Recognition of a schistosome dynein light chain by a nanobody

The target is a dynein light chain from Schistosomatidae, and the site poses a problem of mixed chemistry. An exposed strand offers backbone groups that can pair with another strand, while the helix beside it presents acidic, amide and nonpolar side chains close together. A binder has to cover the nonpolar surface and also compensate the polar groups for any water they lose. Every structure and every effect on binding described here is computed rather than measured.

The target sequence is: MTSSDNKLVAVVKYVDMPEEMQNDAVELCYQGMEKFGEECKIATYLKKEFDNRYGKHWHCVVGKSFGSYISHEENKFIFFHLNDYYVILYKAG

The starting binder, a nanobody of 123 residues, is: QVQLVESGGGLVQPGGSLRLSCAASGRTEDIKQLNWVRQPPGKGLEWVSGINFSTGLTVYADSVEGRFTIIRDNDKKMVYLQMTSLKTEDTAVYYCAKDDFLSGQGAGGFDSEGQGTQVTVSS

Residues are numbered sequentially along each chain, without an antibody numbering scheme. In the starting model, binder T58, Y60 and D62 form backbone hydrogen bonds along the target strand at L8, A10 and V12. Binder D62 and E65 form salt bridges with target K13, and E65 also hydrogen-bonds to target H81. On the helix, binder N52 hydrogen-bonds to target E27, binder T55 rests against target Y30, and binder F101 and L102 lie against target E19. Each variant is compared with the parent sequence, meaning the best design up to that point.

The first change is L102H, and the result is predicted to be a looser binder than the parent sequence. Binder L102 lies against E19 of the target helix, and histidine replaces its hydrocarbon with a polar ring. The variant cannot be placed confidently on the target, so a poorer fit at that spot is only an inference. Leucine stays.

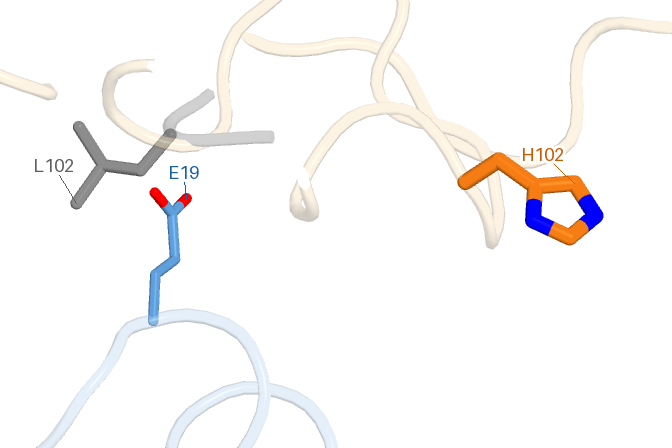
Binder change L102H is laid onto the parent's pose near target E19, with the old side chain gray, the new one orange and the target residue blue. The close-ups each come from a single predicted structure, whose polar contacts are dashed; a bond that most other predictions lack is treated as absent in the text.

Predicted binding by the L57V variant trails that of the parent sequence. Binder L57 reaches a nonpolar patch formed by L8 and V9 of the target strand and V26 of the helix. No reliable pose emerges for the variant. Valine is shorter and branches next to the backbone, which suggests that being nonpolar is not enough without leucine's reach or shape. The change is dropped.

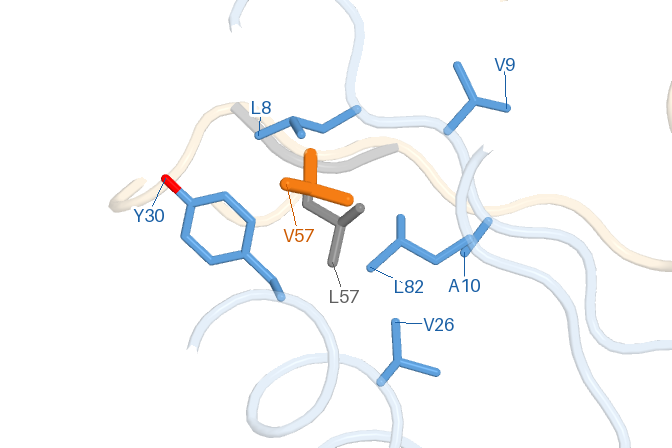
Binder change L57V is laid onto the parent's pose among target L8, V9, A10, V26, Y30 and L82.

For V59A, the computed verdict is destabilizing for binding. Binder V59 sits within the paired strand and covers target A10. Alanine removes two methyl groups and probably leaves that surface less well covered, although the variant's placement is too uncertain to show this. Valine is retained.

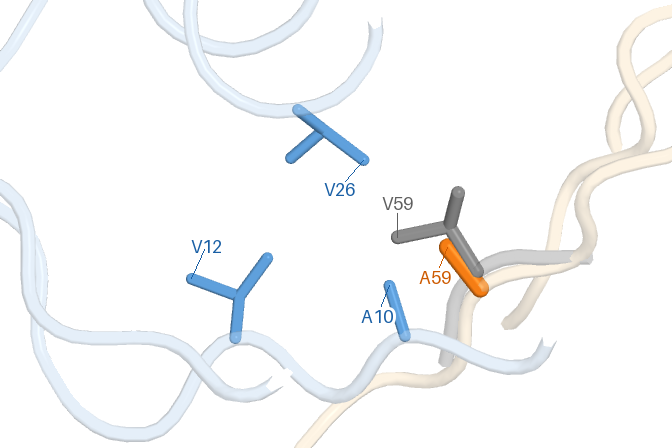
Binder change V59A is laid onto the parent's pose beside target A10, V12 and V26.

Together, L57N and D100E give what is expected to be a looser binder than the parent sequence. Binder L57 touches target L8, V9 and V26, whereas binder D100 has no consistent partner. An amide would plausibly suit that nonpolar patch poorly, but the variant has no dependable pose and the two effects cannot be separated. Neither change is kept.

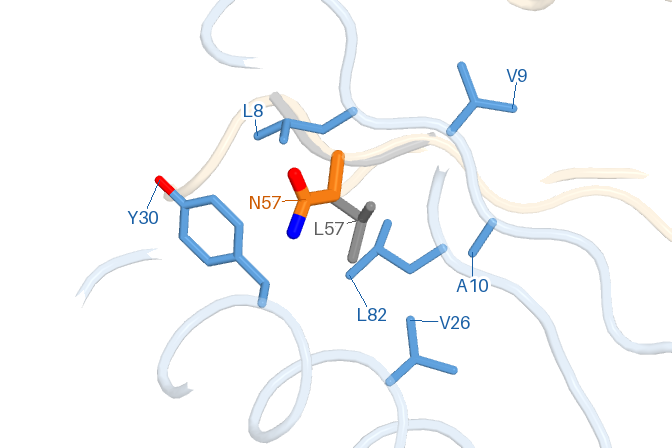
Binder change L57N is laid onto the parent's pose among target L8, V9, A10, V26, Y30 and L82.

Modelled binding by the G56F variant falls behind that of the parent sequence. Binder G56 only grazes target L8, and the position of the phenylalanine is unresolved, so the contacts do not explain the result. Glycine may allow a backbone turn here that a bulky residue would strain. It remains in place.

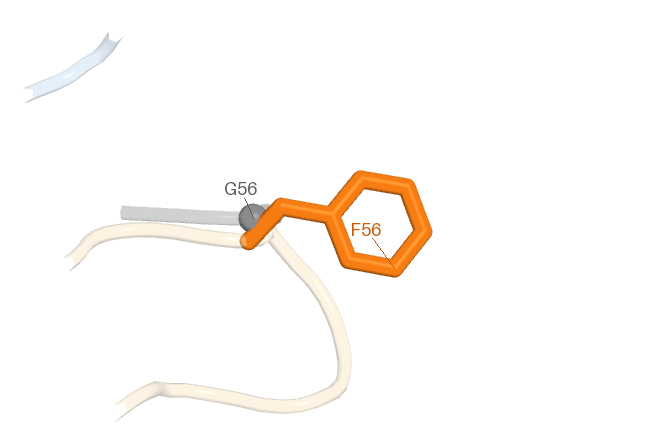
Binder change G56F is laid onto the parent's pose, with no target residue close enough to be drawn.

For V59F with F101N, the predicted effect on binding is destabilizing. In the parent, binder V59 covers target A10 and binder F101 lies against target E19. The variant has no trustworthy placement. Crowding at the strand and loss of an aromatic surface at the helix are both possible causes, and the pair is set aside.

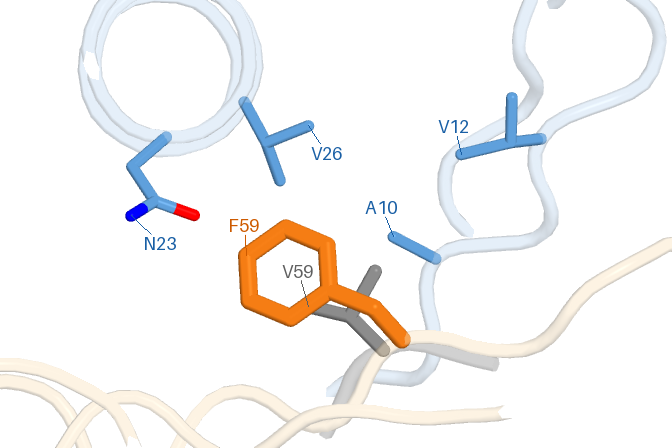
Binder change V59F is shown with target A10, V12, N23 and V26.

The change D100Q yields a binder predicted to be tighter than the parent sequence. Binder D100 has no steady contact, whereas Q100 hydrogen-bonds to N23 of the target helix. Glutamine is longer than aspartate and can both donate and accept hydrogen bonds. It also removes a negative charge from a loop facing target E19 and E20, so both the new bond and reduced repulsion may contribute. D100Q enters the parent sequence.

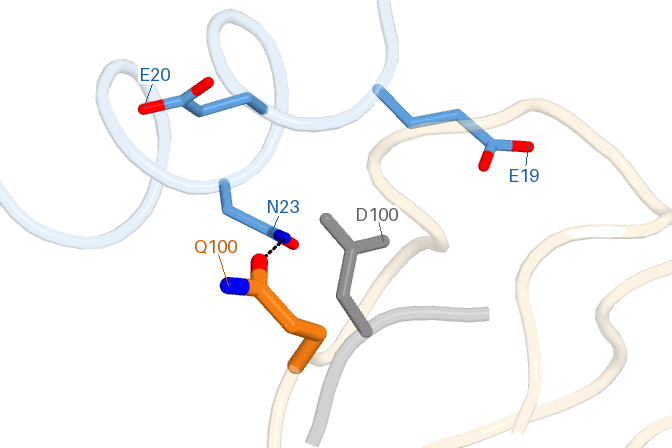
Binder change D100Q is shown with target E19, E20 and N23.

Computed binding by the variant carrying T58F and F101S trails that of the new parent. Binder T58 pairs through its backbone with target L8 and A10 and makes a further hydrogen bond to the L8 backbone. Binder F101, in this parent, rests on target E27. The changes remove a hydroxyl at one position and a ring at the other, and either loss could matter. The variant cannot be positioned reliably and is not kept.

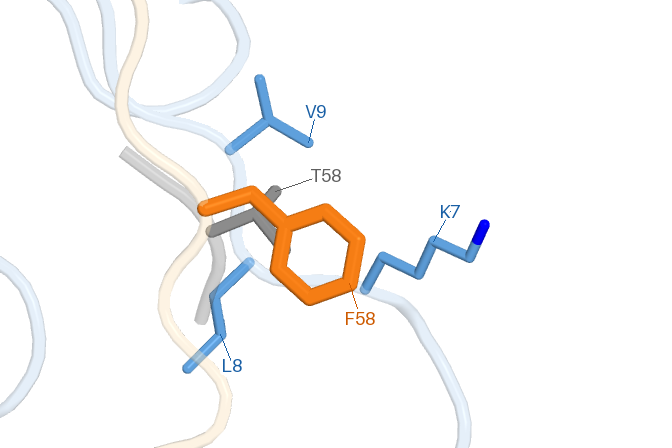
Binder change T58F is shown with target K7, L8 and V9.

For L57S, the predicted verdict is strongly destabilizing for binding. Binder L57 lies against target L8 and V9 in the parent, and no convincing pose is found with serine. A small polar side chain would bury little of this hydrocarbon surface, an interpretation that agrees with the valine result. Leucine is retained.

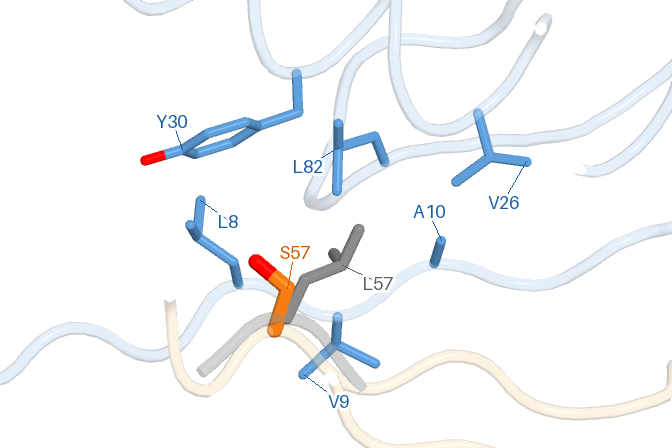
Binder change L57S is laid onto the parent's pose among target L8, V9, A10, V26, Y30 and L82.

With T58E, the binder is predicted to hold the target more tightly than the parent sequence does. Binder E58 gives up threonine's additional hydrogen bond to target L8 but preserves the backbone pairing with L8 and A10. Its side chain lies along target K7, in the loop just before the strand, and forms a salt bridge with it. The charge pair appears to more than repay the lost bond. T58E is carried forward with D100Q.

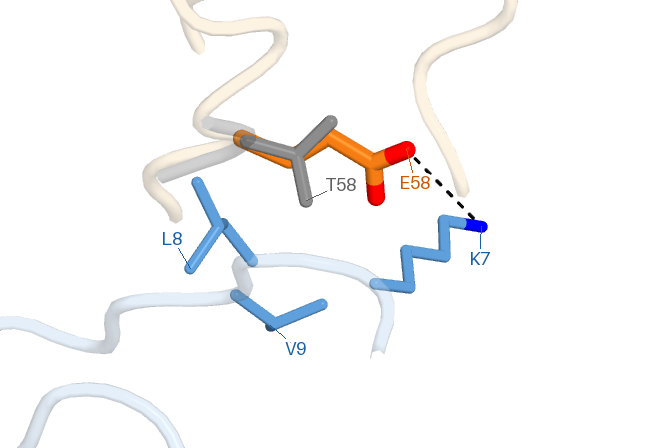
Binder change T58E is shown with target K7, L8 and V9.

Predicted binding by the L57H variant falls far below that of the parent sequence. Binder L57 now contacts target L8, V9, V26 and L82, all of them aliphatic. The histidine variant has no secure placement. Its ring supplies bulk but is flat and polar, so size alone seems unable to satisfy this patch. The parent is unchanged.

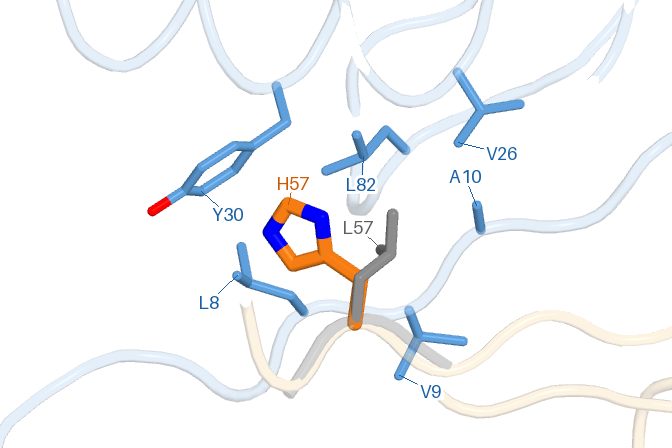
Binder change L57H is laid onto the parent's pose among target L8, V9, A10, V26, Y30 and L82.

For L102I with A107S, the computed verdict is roughly neutral for binding. Where binder L102 touches target E19, I102 touches target V12 and Q22. Binder position 107 has no steady partner as either alanine or serine. One packing arrangement seems to be exchanged for another of similar worth, and the pair is not adopted.

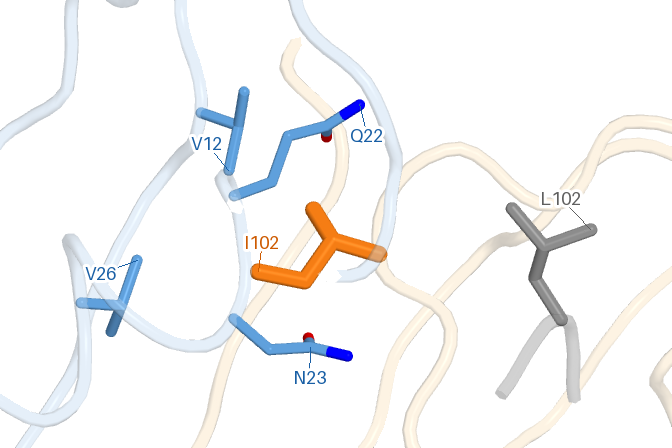
Binder change L102I is shown with target V12, Q22, N23 and V26, with the parent laid onto the variant's pose.

L102H, now made in the presence of E58 and Q100, gives a binder predicted to be about as tight as the parent sequence. The contact of binder L102 with target E19 disappears, and H102 finds no consistent replacement, so that contact seems to contribute little here. The same change is unfavorable in the starting design, a dependence on background that the contacts do not explain. The parent again stays as it is.

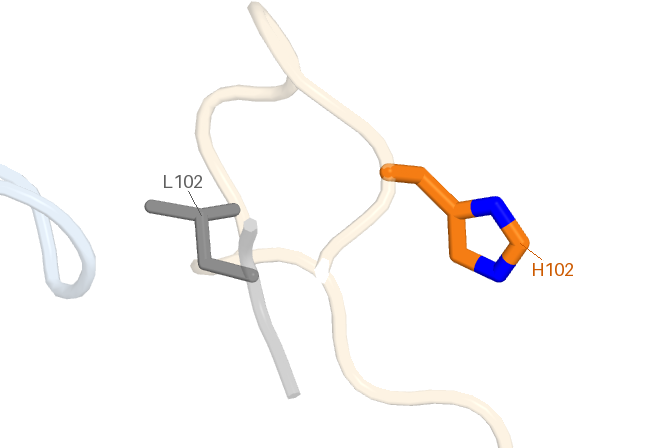
Binder change L102H is shown with the parent laid onto the variant's pose and no target residue close enough to be drawn.

Modelled binding by the variant carrying L102I and S103V far surpasses that of the parent sequence. Binder position 102 trades its packing against target E19 for a hydrogen bond from its backbone to target N23. Binder S103 only brushes target E20, whereas V103 settles against Q22, N23 and V26 of the helix. Elsewhere, binder F101 gains contact with target E20, and binder L57 loses contact with target V9.

Valine plausibly suits this face of the helix because its methyl groups can meet both V26 and the carbon portions of the two amide side chains. The neutral result for L102I with A107S hints that V103 matters, but S103V is never examined alone, so the gain belongs to the pair. Both changes join the parent sequence.

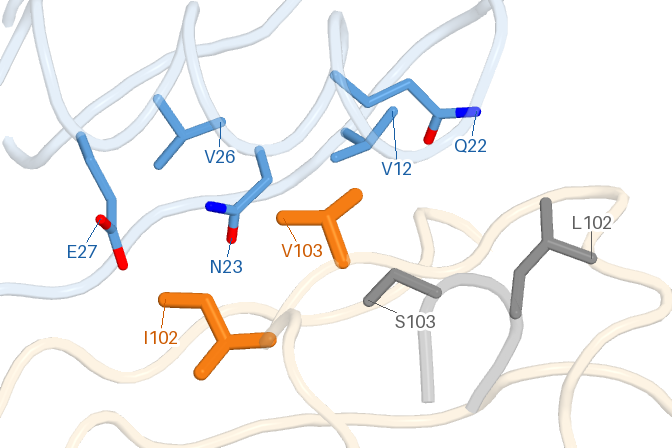
Binder changes S103V and L102I are shown with target V12, Q22, N23, V26 and E27, with the parent laid onto the variant's pose.

For F101V with I102V, the predicted effect on binding is strongly destabilizing. Binder F101 spans target E19, E20 and N23, while V101 reaches only N23. Binder position 102 loses its backbone hydrogen bond to N23 and merely skims E19. Binder V103 also loses N23, although binder L57 regains target V9. The smaller side chains appear to loosen the loop's fit on the helix, with the share of each unknown. Both changes are discarded.

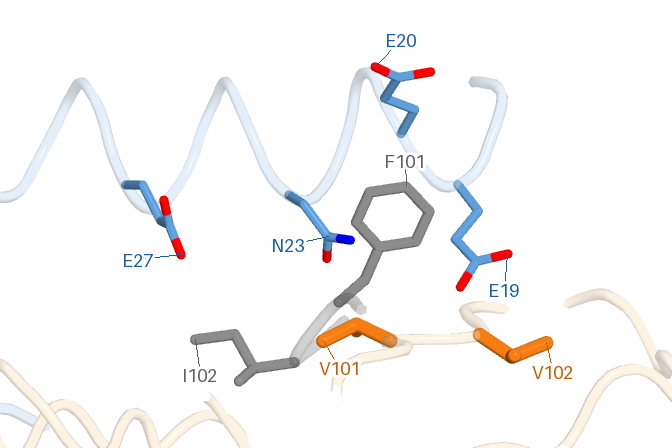
Binder changes F101V and I102V are shown with target E19, E20, N23 and E27.

The change G104R produces what is predicted to be a far looser binder than the parent sequence. Binder G104 lightly touches target E19 and Q22, but R104 makes no lasting contact, despite the acidic residues on the helix. The neighboring binder V103 loses target N23 and V26, while binder L57 regains target V9. Glycine's small size or backbone freedom probably helps V103 seat against the helix, and glycine is retained.

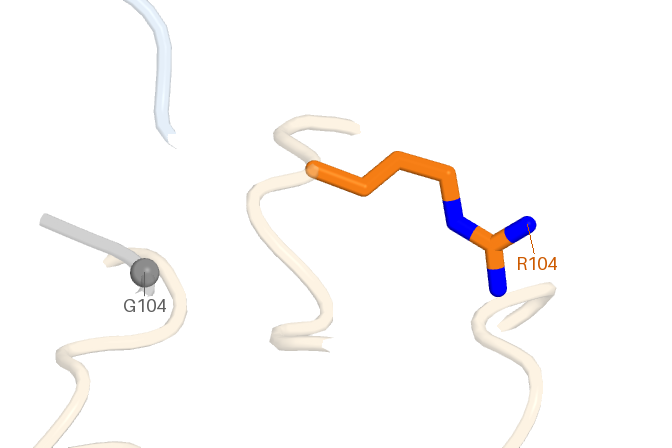
Binder change G104R is shown with the parent laid onto the variant's pose and no target residue close enough to be drawn.

The best design overall carries T58E, D100Q, L102I and S103V. It is predicted to bind far better than the starting design, and its interface is modelled with moderate confidence.

Its sequence is: QVQLVESGGGLVQPGGSLRLSCAASGRTEDIKQLNWVRQPPGKGLEWVSGINFSTGLEVYADSVEGRFTIIRDNDKKMVYLQMTSLKTEDTAVYYCAKDQFIVGQGAGGFDSEGQGTQVTVSS

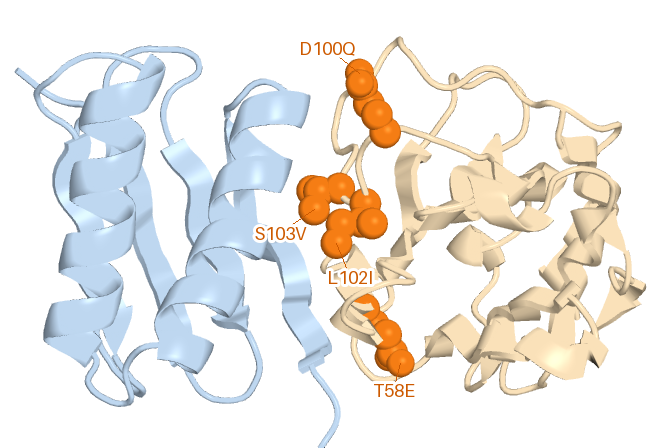
The whole final complex is shown with the target pale blue, the binder pale orange and the side chains that differ from the start as orange spheres.

The predictions favor a binder that pairs with the target strand and fits a loop against the adjacent helix. Along the strand, binder positions 58, 60 and 62 supply the backbone hydrogen bonds, and acidic side chains meet the target's lysines, E58 at K7 and D62 and E65 at K13. The nonpolar positions favor leucine at binder 57 and valine at 59. Shorter or more polar residues at 57, alanine at 59 and phenylalanine in place of binder G56 are all disfavored.

At the helix, the predictions favor a neutral amide over aspartate at binder 100, followed by the combination of aromatic F101, branched nonpolar I102 and V103, and G104. This loop covers target E19, E20, Q22, N23 and V26 mainly through packing, with a backbone hydrogen bond to N23. Binder D99 remains near the like charge of target E19, a possible cost that no variant examines. The changes to avoid here are shrinking positions 101 and 102 together and replacing G104 with arginine, since an opposite charge appears to help only where the geometry lets it meet its partner.